Designing a minibinder against a halobacterial UspA protein

The target is a nucleotide-binding protein of the UspA family from Halobacteria.

Target sequence: MYTDILIPTDGSQGAKAALEHSIEIASKWDATLHTLYVADARLARSGPLLETLRGEGRKAVRDVEVTGIQVGLAVVTEIVEGNPHEEILDYVTEYGIDIVIMGTTAGQVSTES

Starting binder: MEKRIYIEIRIRLNNNGDIYFILIVKVEGFSEKEKRELYDDLADAFPEGIEVSLDKNGYIRFRYYRSKSRRSFRRFLRAVLEYLFDLLFRFRRR

Predicted starting complex, target first:
Amino acid sequence: MYTDILIPTDGSQGAKAALEHSIEIASKWDATLHTLYVADARLARSGPLLETLRGEGRKAVRDVEVTGIQVGLAVVTEIVEGNPHEEILDYVTEYGIDIVIMGTTAGQVSTES
Amino acid sequence: MEKRIYIEIRIRLNNNGDIYFILIVKVEGFSEKEKRELYDDLADAFPEGIEVSLDKNGYIRFRYYRSKSRRSFRRFLRAVLEYLFDLLFRFRRR
């Protein structure tokens, strides 16, 4: 029923529980798992800051990729620069995403670096 | 219990070219009062015809938006994403 599932991440929210939820759904439907990290251009005004955000993005998408492959899912990763909701919208329409899954946990349990 | 919010936006294209989405909001660790407040906020933010259910696991379900064009759908989905990102940001900061 679902073939393409998108998990947007900005690297700063507690997305691990959302990842677990996404994997359960993707495994049930044998769907391709897409992870998209958006380096928020409003936060990266200089080259060093942007590279720091891109490094965080590579780590975040790699974690999703490793986890998804370990349970036998096809995983697609992408890192883009821009406004998070605009880039998510573009991704959904361009890649024919069937479901977008987002989530967070309350308070200070998120692991930001 | 730790409070969590999960959001699913399910997107469907039916046979006549209409585009639907189903917004499902799942919460964990919320009191019944908190679930009701969230339900009221979401119901106020979205158009009439939304089917809503609330179960013991905090499952709040909205069915659907229908659009006859991809441009109209894109505009509406953008507004939904803007609202949801703002909601998640405020929740994380509380």

Nothing here was measured in a lab: every structure and outcome is a computer prediction.

The first variant is Ile5Gln + Tyr6Trp + Ile11Leu, all on the binder's first strand. Ile5 and Ile11 make backbone hydrogen bonds to target Thr104 and Asp98, and Tyr6 rests on target Ala17, Ala18 and His21. The resulting binder is predicted to grip less firmly than the running best, here the starting design. No reliable pose emerges, so contacts cannot explain the loss, though tryptophan may be too bulky.

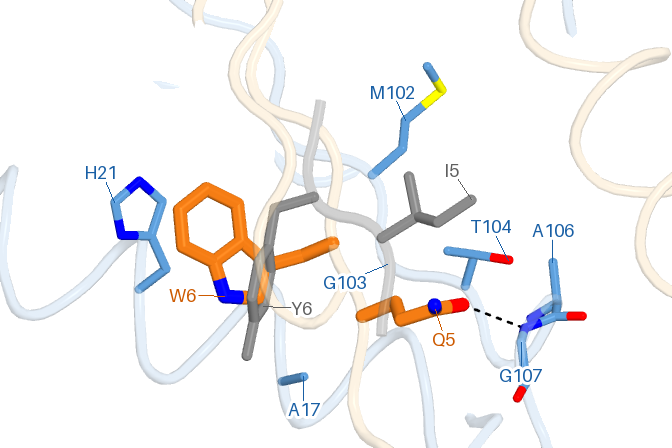
Tyr6Trp and Ile5Gln near target Ala17, His21 and Thr104, with old side chains gray, new ones orange and target residues blue. Here and below, any dashes link polar atoms that lie close in one sampled model; the text goes by what most predictions agree on, which may be fewer bonds.

Next comes Lys3Tyr + Tyr6Phe + Ile7Trp. Lys3, in the loop before the strand, bonds through its backbone to target Ala106. Tyr6 lies against target Ala18 and His21, and Ile7 both pairs with and leans on target Met102. This variant is predicted to bind far worse. Its placement is uncertain, but a large ring at position 7 could crowd the paired strands.

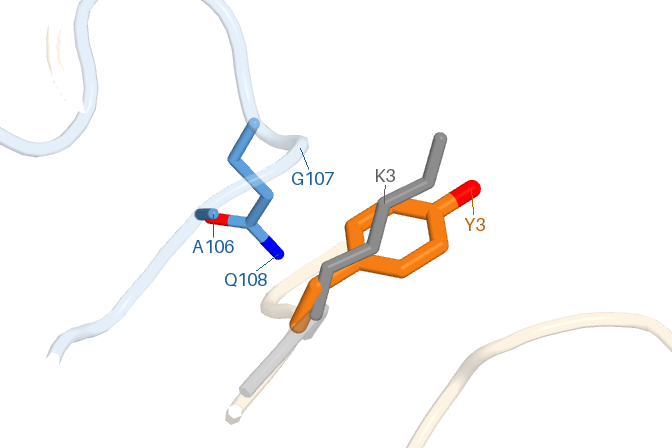
Lys3Tyr beside target Ala106, Gly107 and Gln108.

In Glu2Lys + Glu8Lys + Leu81Phe, Glu2 starts out touching target Thr105, Glu8 hydrogen-bonds to target His21, and Leu81, on the binder's second helix, meets target Ile88 and Leu89. With these swaps, modelled binding appears greatly diminished. Without a trustworthy pose, the charge reversals cannot be separated from the added bulk.

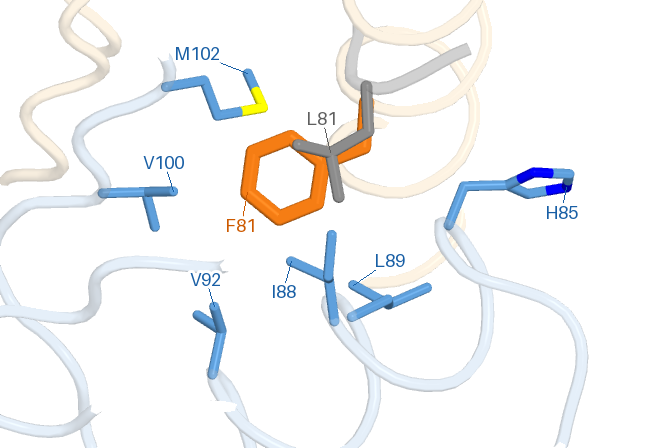
Leu81Phe among target His85, Ile88, Leu89 and Val92.

Lys3Ile + Arg4Asn + Ile9Trp alters Lys3, backbone partner of target Ala106, Arg4, which touches target Thr105, and Ile9, which pairs with and rests on target Val100. Predicted binding goes down sharply. The model cannot settle on a pose; perhaps tryptophan overfills the space beside target Val100.

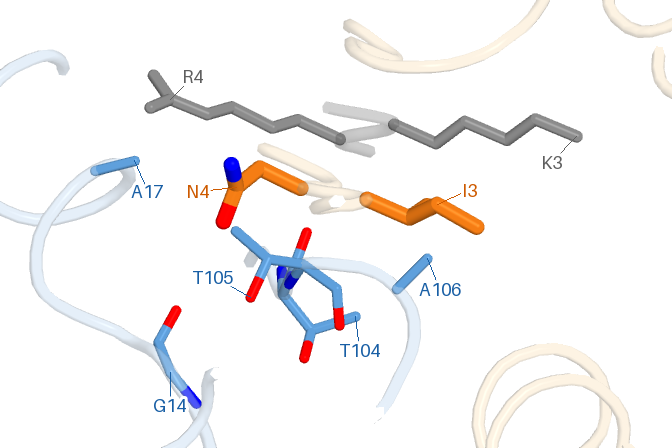
Lys3Ile and Arg4Asn, laid onto the earlier pose, near target Thr104, Thr105 and Ala106.

Phe85Tyr + Leu88Lys + Phe91Gln changes the second helix. Phe85 nestles among target Pro84, His85, Ile88 and Met102, Leu88 also meets that methionine, and Phe91 covers target Thr104 to Ala106. The computed interaction is weakened. No dependable pose results, but each swap adds polarity, which is probably costly where water is excluded.

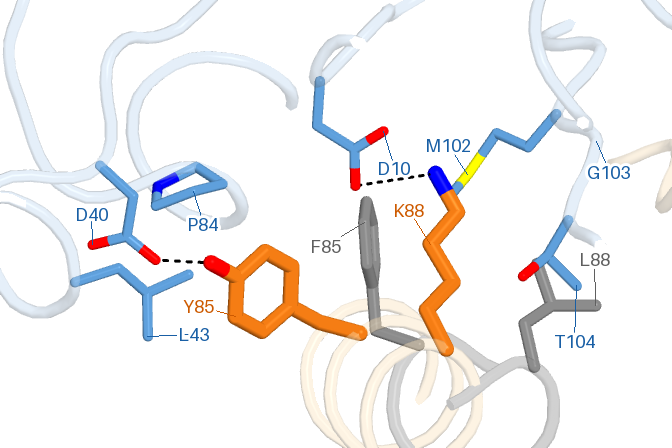
Phe85Tyr and Leu88Lys near target Pro84, Met102 and Thr104.

Ile9Trp + Arg74Tyr + Phe85Tyr replaces the binder's contact with target Val100, its salt bridge to target Asp90 and its ring beside target Pro84, respectively. It yields a binder expected to grip far less firmly than the running best. The pose is again unresolved. Ile9Trp and Phe85Tyr have each accompanied an earlier loss, though never alone.

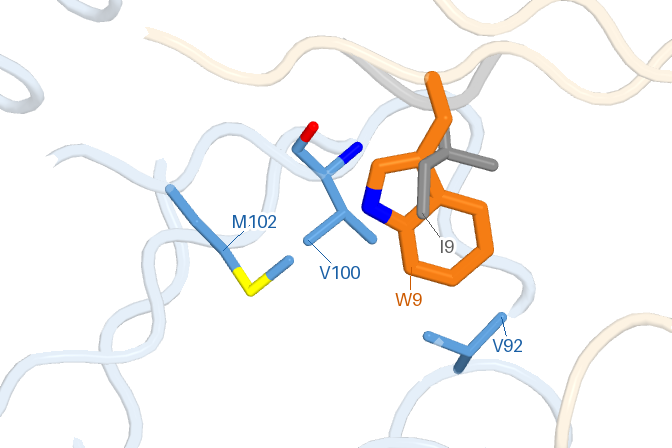
Ile9Trp near target Val92, Val100 and Met102.

In Tyr6Leu + Lys35Ala + Leu88Met, Tyr6 starts against target Ala17, Ala18 and His21, Leu88 touches target Met102, and Lys35, on the first helix, has no lasting target contact. The variant is predicted to bind better, and becomes the running best. Leu6 keeps target Ala18 and His21, Met88 reaches target Thr104 as well as Met102, and Ala35 stays off the interface. A smaller residue at 6 and a flexible nonpolar one at 88 may fit more comfortably.

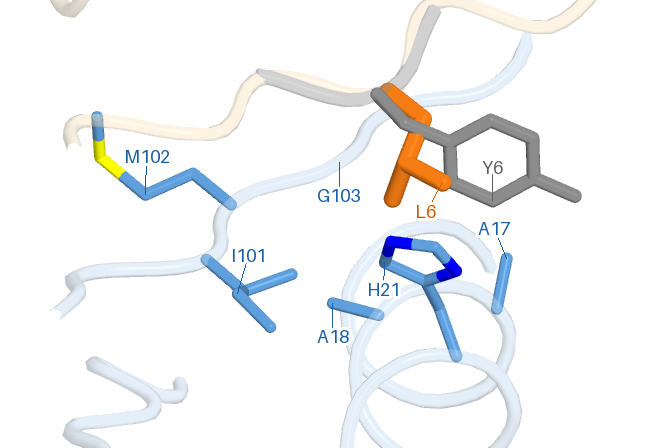
Tyr6Leu beside target Ala17, Ala18 and His21.

Ile5Leu + Leu13Arg + Glu82Lys follows. Ile5 pairs with target Thr104, Leu13 makes no regular contact, and Glu82 hydrogen-bonds to target His85 while lying near the like-charged target Glu86. Predicted binding appears enhanced, and these swaps are carried forward too. Leu5 adds side-chain contact with target Thr104, Arg13 grazes target Ile97 and Asp98, and binder Arg92 gains a backbone bond to target Gly107. Lys82 still touches target His85 and plausibly relieves the repulsion.

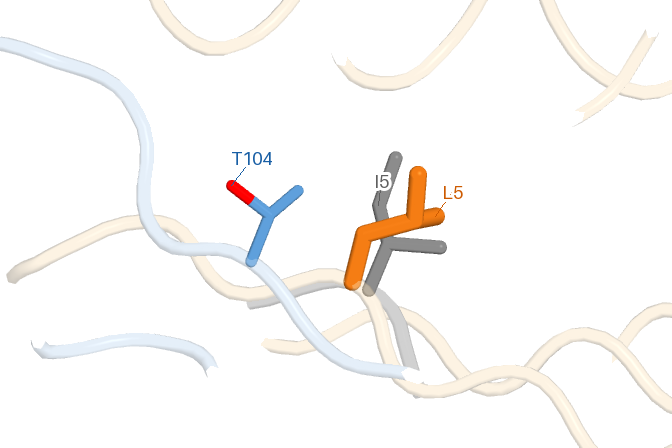
Ile5Leu beside target Thr104.

Leu5Ile + Arg78Met + Leu81Glu involves Leu5 on target Thr104, Arg78, which bridges to target Glu86 and touches Leu89, and Leu81 on target His85, Ile88 and Leu89. Modelled binding goes down. Ile5 keeps its contacts, but Met78 and Glu81 reach only target His85. A new hydrogen bond from Glu81 and a bridge from binder Arg4 to target Glu20 apparently cannot repay the lost salt bridge and nonpolar packing.

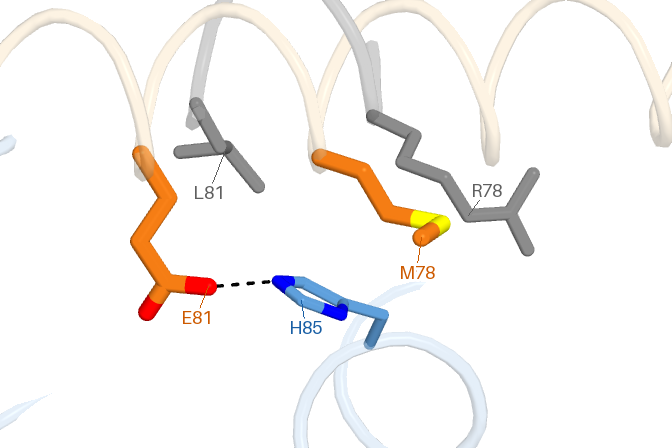
Leu81Glu and Arg78Met near target His85, with the old binder laid onto the new pose.

In Leu5Ile + Ser72Arg + Phe91Leu, Leu5 begins on target Thr104, Ser72 has no stable partner, and Phe91 spans target Thr104 to Ala106. The computed interaction is roughly preserved, and the running best stands. Ile5 keeps only its backbone bond, Arg72 finds no partner, and Leu91 gives up the ring's packing but takes over binder Arg92's backbone bond to target Gly107. Position 91 seems not to need a ring.

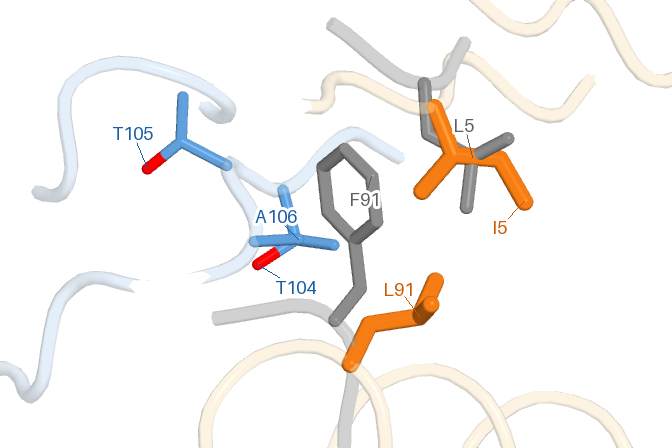
Phe91Leu and Leu5Ile near target Thr104, Thr105 and Ala106.

Lys82Glu + Phe91Ala + Arg92Lys changes Lys82 on target His85, Phe91 on target Thr104 to Ala106, and Arg92, which bridges to target Asp10 and bonds to Gly107. This binder is predicted to grip less firmly than the running best. Ala91 and Lys92 both lose touch with the target, and Glu82 puts a negative charge back near target Glu86. Any of these could contribute.

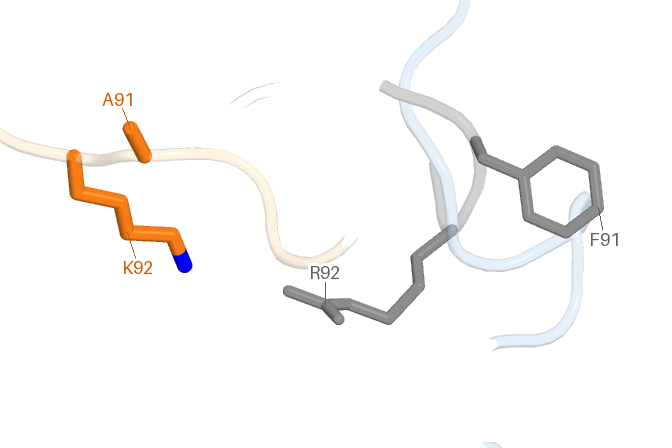
Arg92Lys and Phe91Ala, with the old binder laid onto the new pose and no target residue close enough to draw.

Leu5Glu + Lys82Glu + Leu84Lys replaces residues resting on target Thr104, His85 and Met102, respectively. The variant is expected to bind far worse. Glu5 gains a hydrogen bond to target Thr104, but Glu82 only brushes target His85, and binder Phe85 loses target Ile88 and Met102. Lys84 still meets the methionine, probably bringing charge into an oily region and disturbing its neighbors.

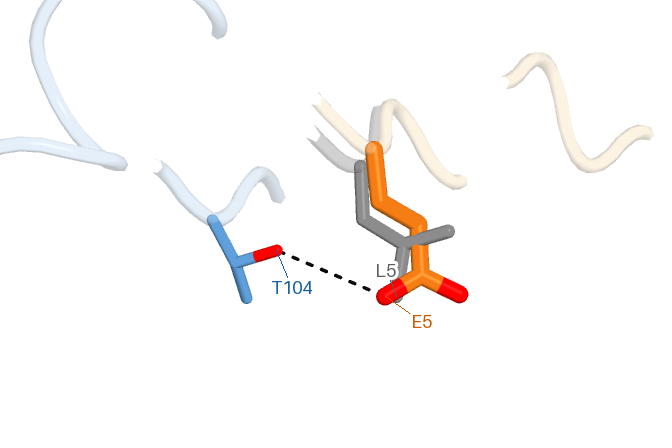
Leu5Glu beside target Thr104.

In Arg74Ile + Lys82Leu + Leu84Glu, Arg74 initially engages target Leu89, Asp90 and Thr93, Lys82 touches target His85, and Leu84 meets target Met102. Computed binding appears greatly diminished. The binder shifts: Ile74 keeps only target Leu89, Leu82 loses contact, and Glu84 hardly reaches target Met102. Although binder Arg70 picks up target Asp90, charge at 84 and lost polar contacts at 74 are likely costs.

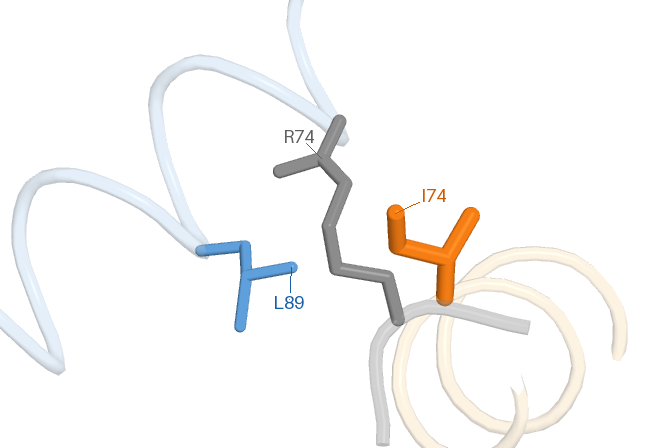
Arg74Ile beside target Leu89, with the old binder laid onto the new pose.

Leu6Phe + Leu84Pro + Met88Lys changes Leu6, on target Ala18 and His21, and two residues covering target Met102, with Met88 also on target Thr104. Predicted binding goes down steeply. In a displaced pose, Phe6 touches only target Ala17 and Lys88 merely skims target Asp10. Pro84 retains the methionine contact, but proline lacks a backbone hydrogen-bond donor and may distort the helix.

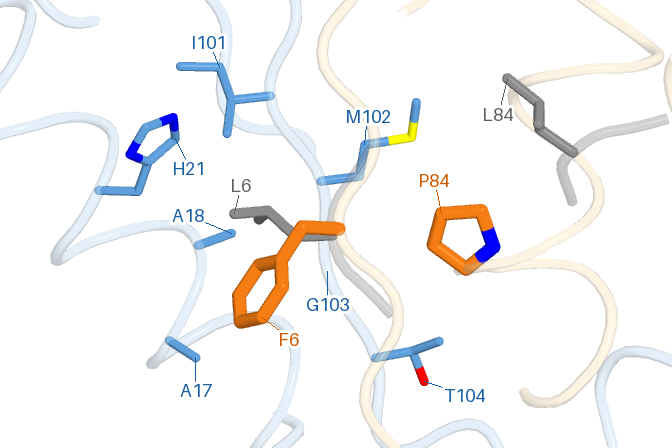
Leu6Phe and Leu84Pro near target Ala17, His21 and Met102.

Arg78Ile + Phe85His + Phe91Arg removes the salt bridge to target Glu86 and the rings beside target Pro84 and Thr104. The modelled interaction is greatly weakened. The binder moves, Ile78 holds only target Leu89, and neither His85 nor Arg91 of the binder keeps a steady contact. Its Ile7 and Ile9 lose their packing too, suggesting that the helix helps seat the strand.

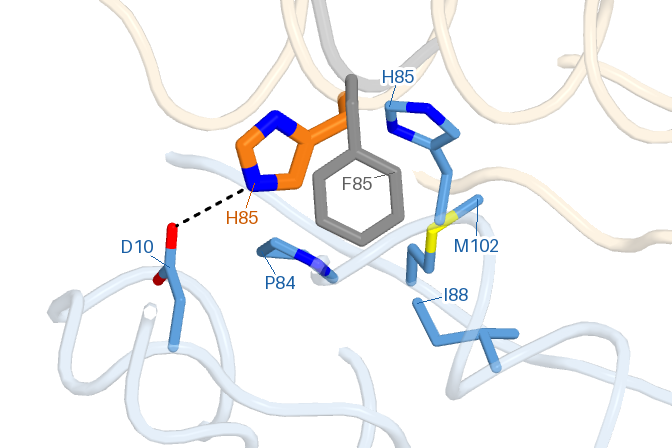
Phe85His near target Pro84, His85, Ile88 and Met102.

In Phe73Tyr + Leu77Met + Lys82Arg, Phe73 starts on target Thr93, Leu77 on target Leu89 and Val92, and Lys82 on target His85. The resulting binder is predicted to grip about as firmly as the running best, which stays. Tyr73 and Met77 both settle on target Leu89, Arg82 keeps target His85, and binder Arg92 loses its bond to target Gly107. Conserving each side chain's general character probably limits the effect.

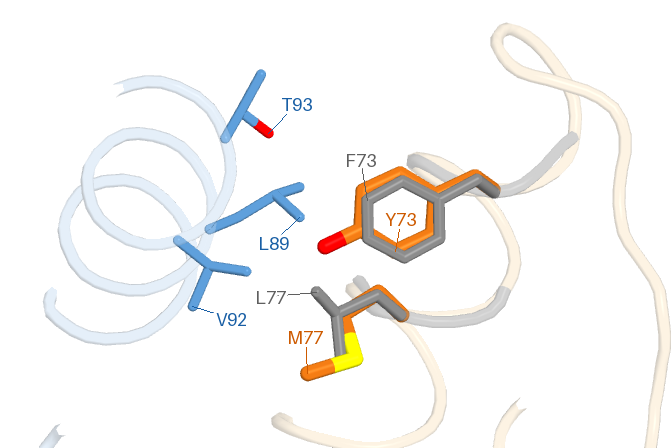
Leu77Met and Phe73Tyr near target Leu89, Val92 and Thr93.

Ile7Arg + Ile9Ala + Arg94Met alters the isoleucines paired with target Met102 and Val100, and the terminal arginine, which grazes target Gly107. This variant is predicted to bind far worse. No credible pose remains to inspect, but burying a charge at 7 and leaving a cavity at 9 would both undermine the paired strands.

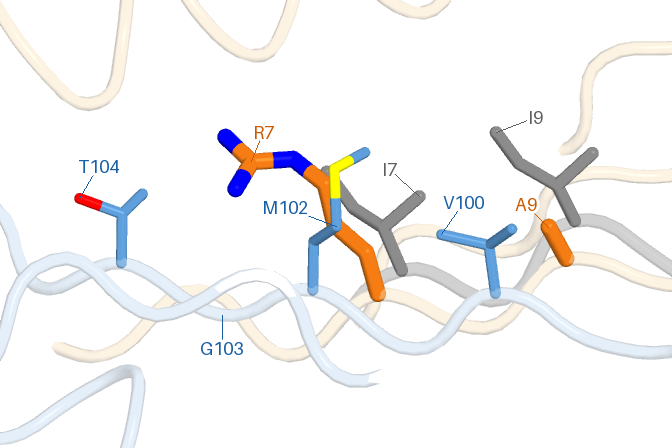
Ile7Arg and Ile9Ala near target Val100 and Met102.

In Glu8Ile + Phe91Val + Arg94Gln, Glu8 begins hydrogen-bonded to target His21, Phe91 covers target Thr104 to Ala106, and Arg94 just reaches target Gly107. Predicted binding appears enhanced, making this the running best. Ile8 now rests on target Ile101, Val91 keeps target Thr104 and Ala106, and Gln94 brushes target Ala106. Isoleucine suits strands and adds a nonpolar contact, a plausible but untested source of the gain.

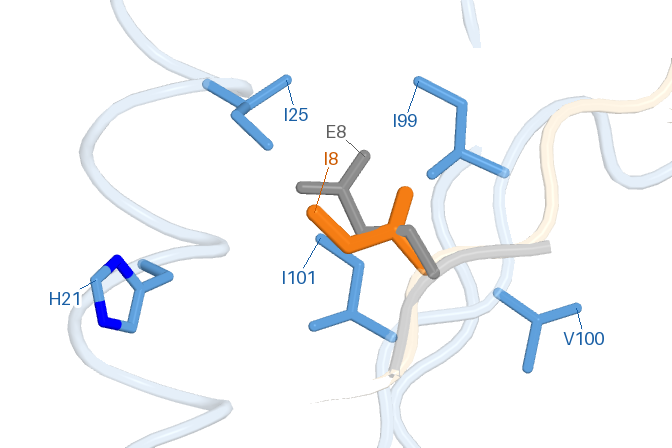
Glu8Ile near target His21, Ile99 and Ile101.

That variant is the overall best, with a confidently modelled interface and far better predicted binding than the start. It carries Ile5Leu + Tyr6Leu + Glu8Ile + Leu13Arg + Lys35Ala + Glu82Lys + Leu88Met + Phe91Val + Arg94Gln.

Final binder: MEKRLLIIIRIRRNNNGDIYFILIVKVEGFSEKEARELYDDLADAFPEGIEVSLDKNGYIRFRYYRSKSRRSFRRFLRAVLKYLFDLMFRVRRQ

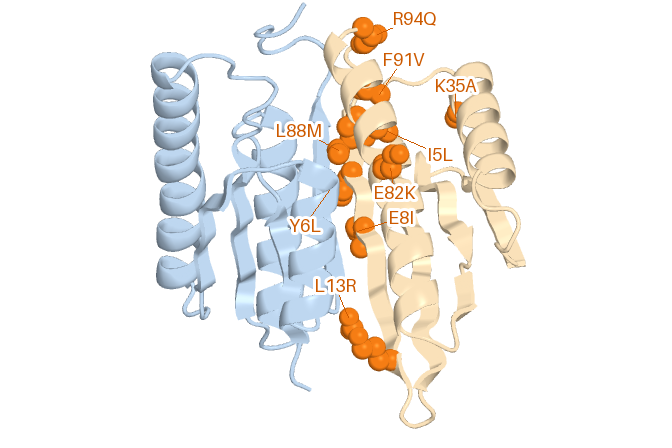
The final complex, with the target pale blue, the binder pale orange and side chains that differ from the start as orange spheres.

Since swaps always came in groups, preferences at single positions are inferences. The predictions favor a binder strand that pairs with target Asp98 to Ala106 through the backbones of positions 3, 5, 7, 9 and 11, with leucine or isoleucine at 5 through 9. Beside it, they favor a helix that covers target Leu89, Ile88 and Met102 with nonpolar residues: leucine at 81 and 84, phenylalanine at 85, and leucine or methionine at 77 and 88. Position 91 suits a nonpolar residue larger than alanine, and valine is enough.

Around that core, the predictions favor positive charge facing the target's acids: binder Arg13, Arg74, Arg78 and Arg92 opposite target Asp98, Asp90, Glu86 and Asp10, and lysine or arginine at 82. They disfavor aromatic rings at 6, 7 and 9, charged or more polar residues in the core, glutamate at 82, and proline within the helix.